Student: A methionine on a target helix meets a cluster of oily binder side chains. What are these proteins?

Tutor: The target is a bacterial DUF3891 domain-containing protein, and the binder is a nanobody. Every structure and binding effect here, however believable, is computed rather than measured.

Student: The target sequence is: MIRQETATDWVLITHPDHARLAGRFADAWGNDRFARPEPYQDIRYAVYHHDDGWLARDAAPSLTPAGLPEAFTRTLVGAYSAFEEIDLPAYLAVRARATAEVAEVNPYAGILVSMHTYNLLSEQADLDSIRPEHRDAHARFLDEQKSWQQETAARLGAAPEALLRGFEFLQCCDNLSLIVCSGYEQPRTLRHTHPDADGVRHTIRCAPAGADTYTLDPWPLAPDKLELEIPCRQVPKAEATTTGAFRAAFAAAPVATRRVTLRRAAA

The starting nanobody, numbered sequentially along its chain, is: QVQLQESGGGLVQPGGSLRLSCAASGTFFFLLRLGWYRQAPGKERELVASISFNGDTKYAESVEGRFTISRDNVKNTLYLQMNSLKPEDTAMYYCRDILSGSWGQGTQVTVSS

In silico complex, binder last:
């Protein structure tokens, strides 16, 4: 889940719905300055589905020992959580399932989801927080991902340069969606650099610009303004004091809509 | 399964420069966190510099400002530019895939006084 809150309610977005939002950014990407990456349909599938492995877990959500919904929050934007507070074997299982399910439908997209997971668990992870009993499982998982990526890319004849670009694009869309879904309140550069029509690479800056409104600079989208809706659920905090009560309240909560706007930065 | 091959070592005068290269194969180079380590006679291997996927760099205090780590994800090659070399920089230099722990065979750098 991705979690925001009000004074009285938890505001919750599922991982699959976040990934669909990331996919909507991918759909809007492309103008005279910034082209869509290729192979676009495979890359798009990866963006839309990179978190489908979370579907079952988000349908039966849990509370932390501190009584908070287990979730990605704005405090995790730009940082990956310390492993001492994560059940690493369970987390690895979710990530393995996400890759396997995507790869069953689209092996090319599966490579991109695997590369994304590898990066999260290597570059974005606090490796010193991994408990000693989990270090072998973590190392083995990373090695298995690398081997599977190479083997599958060779079988498909996938070009390394195209895979790199698709991976960068996936993480850019994912990062933007997490900023938006978490309601991140400060400016941040999106993941990676992105090539323009002349091959010059740019960092894209995302900045809050009012309630549920963000600017991108330079602007990579086809429309001058993008308005999107995100499914969410509001769960009263008073009804979510145990995991059982939380699950019942979440299941009963009507699906509501958050509206978000992306627009050009003011000149 | 990462295979690492260092080159560019040699004999150089104090104050001189060398550029070390490390060619990588057997995986997607652009995903790796890579580093240069060195081992002087009678000492343990020490980190000289590291570079992340995103290009974030770290340097040992003894080399900061004189050495530059870089990577070329098209050529699958890690570099160490070493300037203002000192006799204390004499060592066997190794590249490493930091997360797998894989090492290259090393290349000797000798700064003669």
């Amino acid at each position: 889940m991705i979690r925001q809150e009000t004074a009285t309610d938890w505001v919750l977005i599922t991982h699959p719905d976040h990934a669909r939002l990331a996919g909507r950014f991918a759909d809007a990407w492309g103008n005279d300055r910034f082209a869509r990456p290729e192979p676009y349909q495979d890359i798009r599938y990866a963006v839309y589905h990179h978190d489908d492995g979370w579907l079952a877990r988000d349908a039966a959500p849990s509370l932390t020992p501190a009584g908070l919904p287990e979730a990605f929050t704005r405090t995790l934007v730009g940082a990956y959580s310390a492993f001492e507070e994560i059940d690493l074997p369970a987390y690895l299982a979710v990530r393995a399932r996400a890759t396997a399910e995507v790869a069953e439908v689209n092996p090319y997209a599966g490579i991109l989801v695997s590369m994304h997971t590898y990066n999260l668990l290597s570059e974005q992870a606090d490796l010193d927080s991994i408990r000693p009993e989990h270090r072998d499982a973590h190392a083995r998982f990373l090695d298995e991902q690398k081997s599977w990526q190479q083997e599958t890319a060779a079988r498909l004849g996938a070009a390394p340069e195209a895979l790199l670009r698709g991976f960068e694009f996936l993480q850019c869309c994912d990062n933007l969606s997490l900023i938006v879904c978490s309601g991140y309140e400060q400016p941040r550069t999106l993941r990676h650099t992105h090539p323009d029509a002349d091959g010059v690479r740019h960092t894209i800056r995302c900045a809050p610009a009012g309630a549920d409104t963000y600017t991108l600079d330079p602007w990579p989208l086809a429309p001058d303004k993008l308005e999107l809706e995100i499914p969410c659920r509001q769960v009263p905090k008073a009804e979510a004091t145990t995991t059982g009560a939380f699950r019942a309240a979440f299941a009963a909560a009507p699906v509501a809509t958050r509206r978000v706007t992306l627009r050009r930065a003011a000149a | 399964q990462v295979q690492l091959q260092e080159s560019g070592g040699g004999l150089v005068q104090p104050g001189g420069s060398l550029r070390l290269s490390c060619a990588a194969s057997g995986t997607f180079f652009f995903l790796l966190r890579l580093g240069w380590y060195r081992q002087a006679p009678g000492k343990e291997r020490e980190l000289v510099a590291s570079i992340s996927f995103n290009g974030d760099t770290k340097y040992a205090e003894s080399v900061e400002g004189r050495f530059t780590i870089s990577r070329d994800n098209v050529k699958n090659t890690l570099y160490l530019q070493m300037n203002s070399l000192k006799p204390e920089d004499t060592a066997m230099y190794y590249c490493r895939d930091i997360l797998s722990g894989s090492w290259g065979q090393g290349t000797q750098v000798t700064v003669s006084s």

The first step is p.Arg33Asp in the binder's CDR1, where the arginine grazes target Glu123. Is this variant predicted to bind worse?

Tutor: Yes, much worse. No reliable pose emerges, perhaps because an acid beside Glu123 is repelled. The starting design remains the incumbent, our best so far.

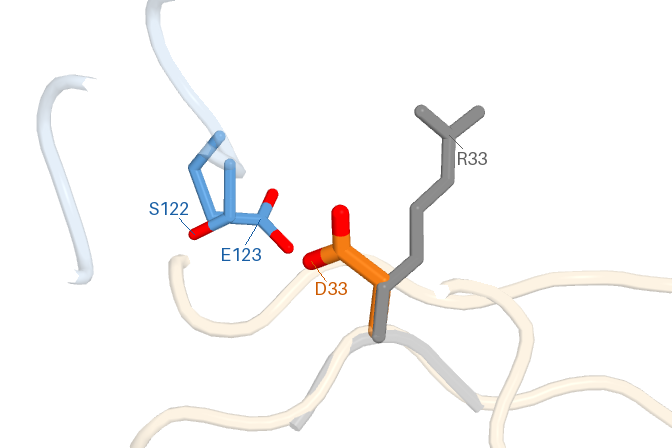
p.Arg33Asp overlaid on the earlier pose near Ser122 and Glu123, with the old side chain gray, the new one orange and target residues blue. Throughout, dashed lines are the polar contacts of just the one model drawn; the text counts only contacts that most of the models share.

Student: In CDR3, Leu99 rests against target Ser122. Is p.Leu99Val expected to bind more tightly than the incumbent?

Tutor: Yes, more tightly, and it is kept. Valine retains Ser122 and adds target Leu127, so its compact branch may fit better. Binder Phe30 also gains target Leu163, and binder Asn54 hydrogen-bonds to target His192.

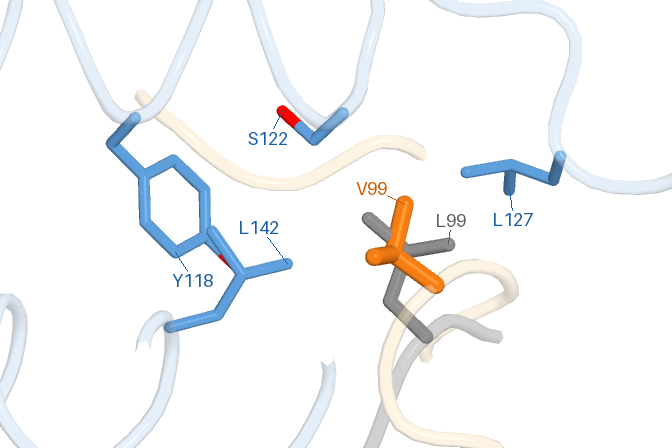
p.Leu99Val with target Tyr118, Ser122, Leu127 and Leu142.

Student: Leu34 in CDR1 has no lasting target contact. True or false: p.Leu34Met weakens predicted binding.

Tutor: False, it strengthens it, and this becomes the incumbent. Methionine makes no lasting contact either, but binder Leu32 now settles against target Tyr118. The effect may be indirect, through the loop's shape.

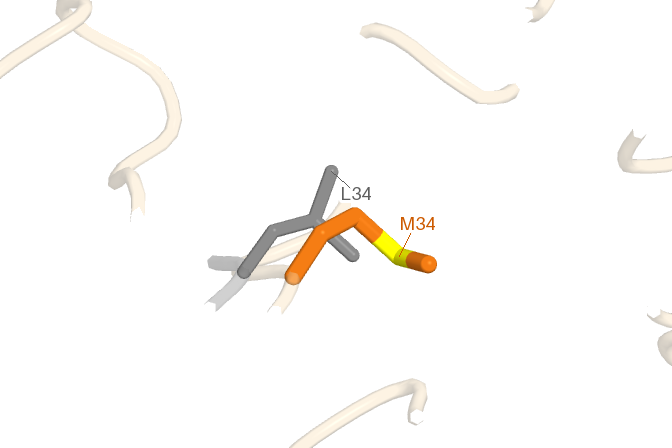
p.Leu34Met, with no target residue close enough to draw.

Student: Leu31 in CDR1 nestles against target Met115, Tyr118 and Phe167. Is p.Leu31Phe going to bind worse in the model?

Tutor: Yes, far worse, without a dependable pose. A rigid ring may be too bulky for that hydrophobic space. Leucine stays.

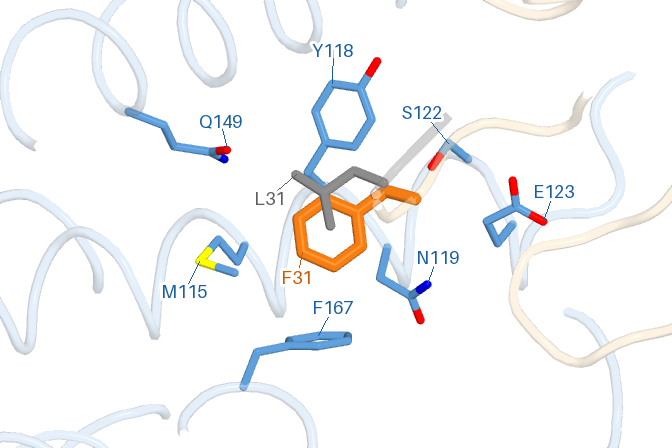
p.Leu31Phe with target residues including Met115, Tyr118 and Phe167.

Student: Ser52 in CDR2 brushes target Glu123. Does p.Ser52Ile give tighter predicted binding than the incumbent?

Tutor: No, much looser, and its placement is uncertain. A larger, oily group probably crowds the carboxylate and offers it no hydrogen bond. Serine stays.

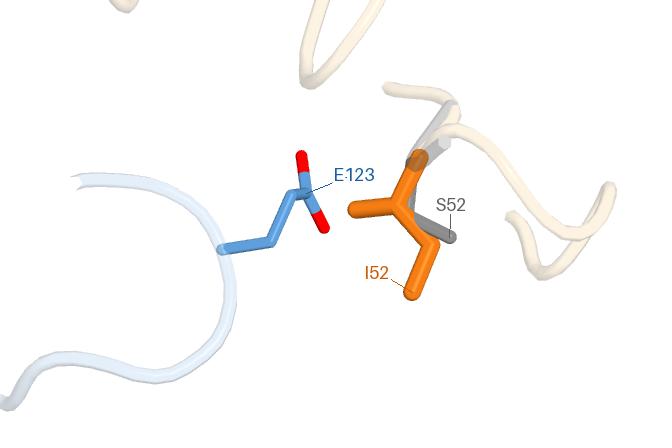
p.Ser52Ile overlaid on the earlier pose beside target Glu123.

Student: Back to Leu31 and its target neighbors Met115, Tyr118 and Phe167. True or false: p.Leu31Val makes a weaker predicted binder.

Tutor: True, far weaker, with no convincing pose, so it is dropped. Valine may fall short where phenylalanine overfills, suggesting that the site needs leucine's size and shape.

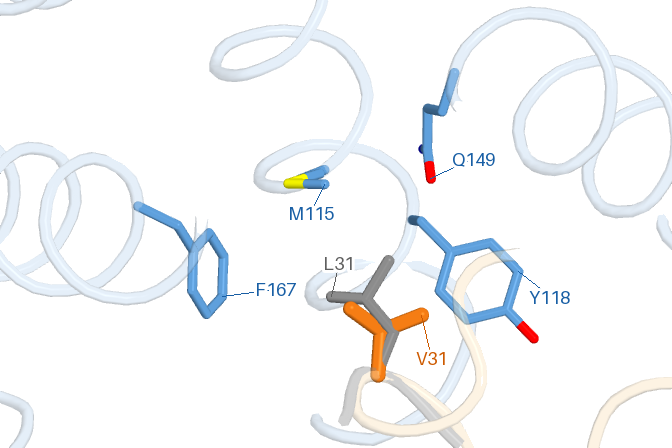
p.Leu31Val overlaid on the earlier pose with target Met115, Tyr118, Gln149 and Phe167.

Student: Phe28 in CDR1 lies against target Met115, Gln149, Ala153, Pro160 and Leu163. Is p.Phe28Trp expected to bind worse?

Tutor: Yes, much worse, and no trustworthy pose results. The fused rings may be too wide for this pocket. Phenylalanine stays.

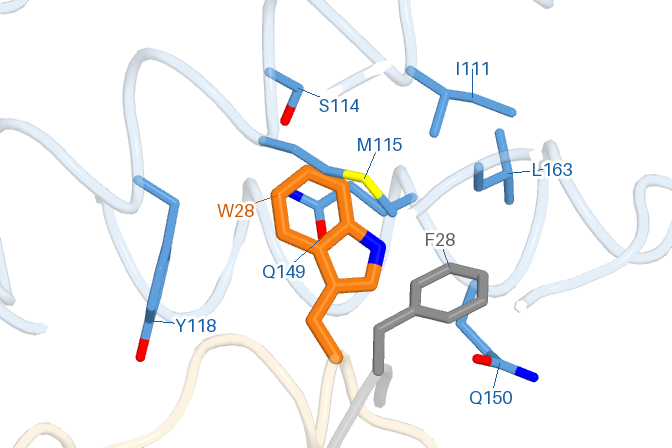
p.Phe28Trp overlaid on the earlier pose with target residues including Met115, Gln149 and Leu163.

Student: Gly26 in CDR1 only skims target Gln150. Is p.Gly26Arg predicted to hold more tightly than the incumbent?

Tutor: No, far less tightly, with no settled pose. So faint a contact explains little, though the loop may need glycine's flexibility. The change is discarded.

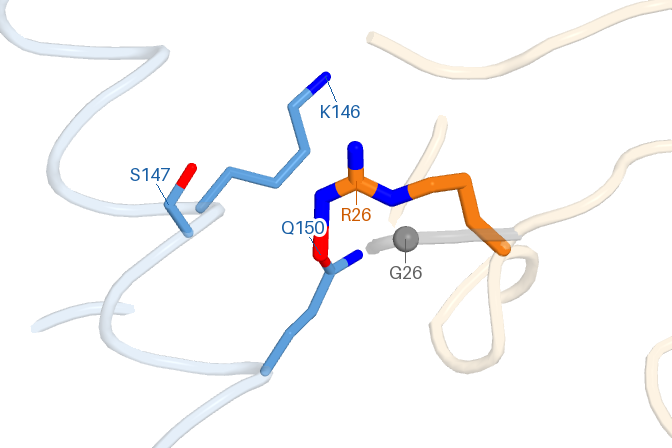
p.Gly26Arg with target Lys146, Ser147 and Gln150.

Student: Phe53 in CDR2 leans on target Glu123, Leu164, Phe167 and His192, and its backbone hydrogen-bonds to Glu123. True or false: p.Phe53Thr weakens modelled binding.

Tutor: False, it becomes much stronger, giving a new incumbent. Threonine keeps the packing and backbone bond with Glu123, and adds hydrogen bonds to target Asn119, Glu123 and Arg191. A small hydroxyl-bearing side chain apparently suits this polar patch better than a ring.

Nearby, binder Phe30 picks up target Phe167, while binder Asn54 rests on Arg191 and bonds to the backbone of His192. Binder Leu32 loses its firm contact with target Tyr118.

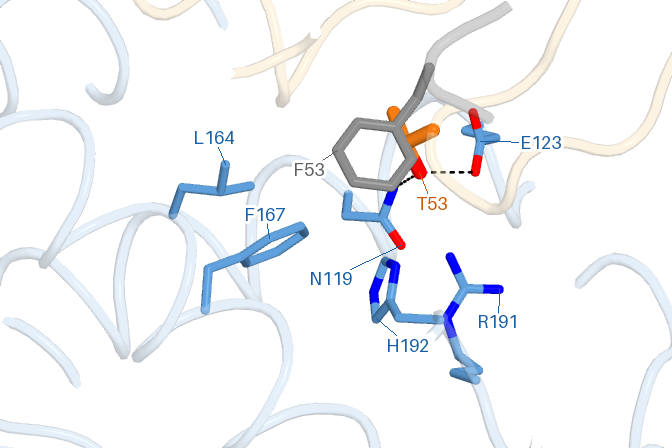
p.Phe53Thr with target Asn119, Glu123, Leu164, Phe167, Arg191 and His192.

Student: Thr27 in CDR1 lightly touches target Lys146 and Gln150. Is p.Thr27Glu going to bind worse, as predicted?

Tutor: No, about equally, so the incumbent stands. Glutamate forms a salt bridge with Lys146, but the cost of shedding water from both charges may cancel the benefit.

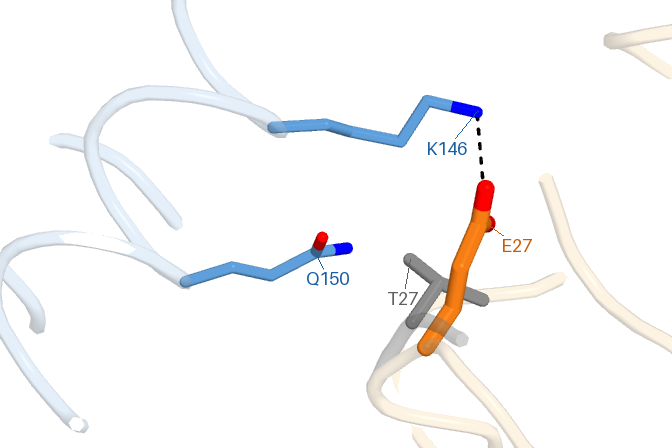
p.Thr27Glu with target Lys146 and Gln150.

Student: Leu32 in CDR1 now just grazes target Tyr118. Does p.Leu32Val bind more tightly than the incumbent in the model?

Tutor: No, less tightly, so leucine remains. Valine skims Tyr118 and target Glu123, and binder Val99 gains Tyr118, but binder Phe28 loses target Ala153 and Pro160. The change may shift the loop and partly unseat that ring.

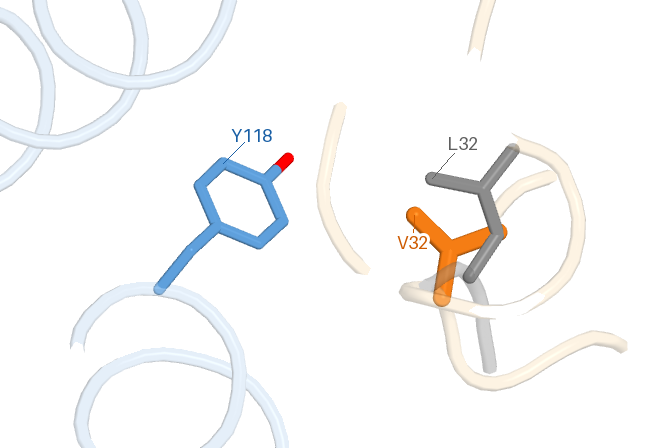
p.Leu32Val beside target Tyr118.

Student: The incumbent's Phe28 contacts target Met115, Gln149, Gln150, Ala153, Pro160 and Leu163. True or false: p.Phe28Leu lowers predicted affinity.

Tutor: True, sharply, and it is set aside. Leucine keeps only Met115 and Leu163, probably leaving the pocket underfilled. A hydrogen bond gained between binder Asn54 and target His192 does not make up for it.

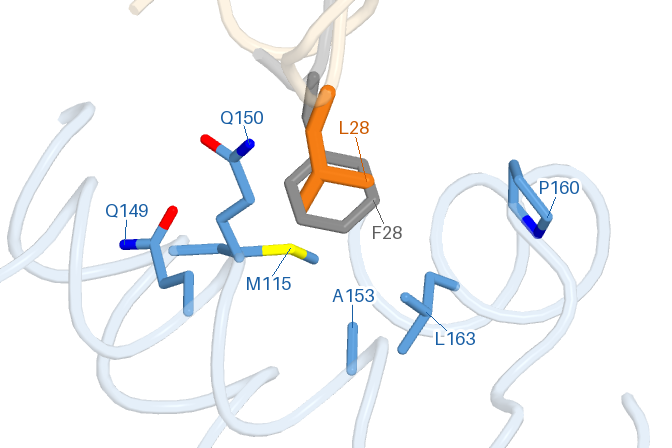
p.Phe28Leu with target Met115, Gln149, Gln150, Ala153, Pro160 and Leu163.

Student: With Phe28 in that same pocket, is p.Phe28Tyr expected to bind worse?

Tutor: No, about equally, and phenylalanine is retained. Tyrosine preserves the contacts except target Ala153. The six-membered ring seems to be what counts, with the hydroxyl merely tolerated.

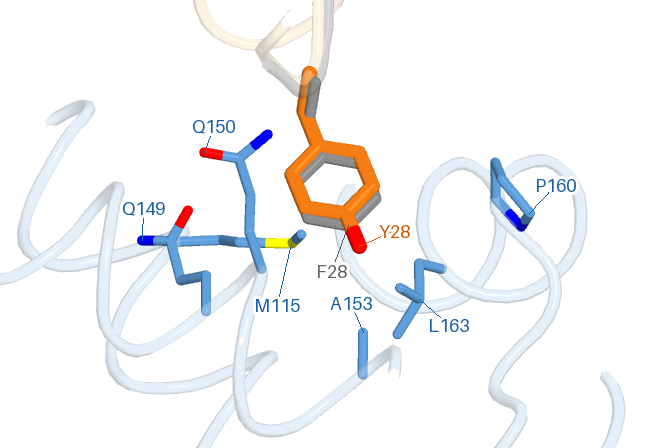
p.Phe28Tyr with target Met115, Gln149, Gln150, Ala153, Pro160 and Leu163.

Student: And p.Phe28Lys, replacing the ring that spans target Met115 to Pro160? Is its predicted binding tighter than the incumbent's?

Tutor: No, far looser, with no credible pose, so it is not kept. Lysine lacks the flat ring and would probably bury a charge among hydrophobic neighbors.

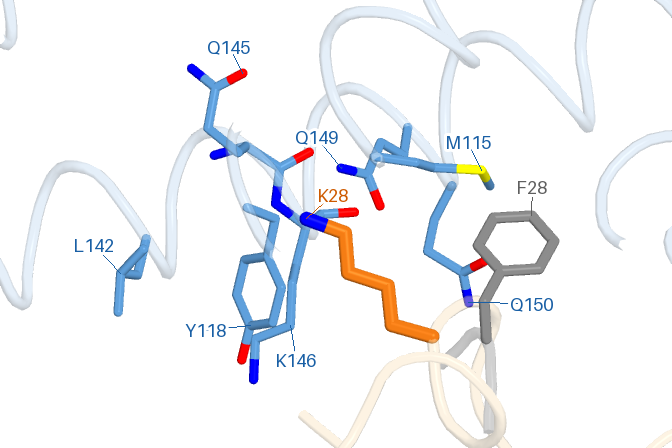
p.Phe28Lys overlaid on the earlier pose with target residues including Met115, Lys146 and Gln149.

Student: Which design is best overall?

Tutor: The one carrying p.Leu99Val, p.Leu34Met and p.Phe53Thr. It has a confidently modelled interface and is predicted to bind far better than the start.

Its sequence is: QVQLQESGGGLVQPGGSLRLSCAASGTFFFLLRMGWYRQAPGKERELVASISTNGDTKYAESVEGRFTISRDNVKNTLYLQMNSLKPEDTAMYYCRDIVSGSWGQGTQVTVSS

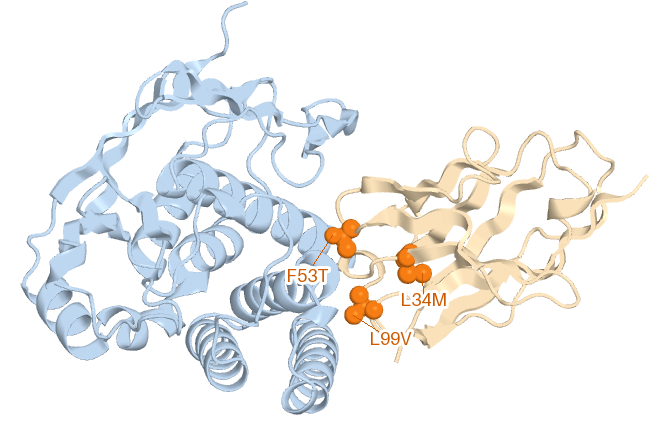
The final complex, with the target pale blue, the binder pale orange and side chains that differ from the start as orange spheres.

Student: So what does this target want from a binder?

Tutor: The predictions favor a closely fitted hydrophobic CDR1 around target Met115: phenylalanine or tyrosine at binder position 28 and leucine at 31. Binder Phe30, never varied, covers target Met115, Leu163, Leu164 and Phe167.

In CDR2, they favor small polar side chains, with Ser52 beside target Glu123 and Thr53 bonding to target Asn119, Glu123 and Arg191. In CDR3, they prefer Val99 against target Ser122 and Leu127. Binder Gly26, whose backbone bonds to target Gln150, along with Leu32 and Met34, may support the shape of CDR1.

They argue against tryptophan, leucine or lysine at binder position 28, resizing Leu31, shortening Leu32, arginine at 26, and placing an acid at 33 or oily bulk at 52 or 53 beside target Glu123.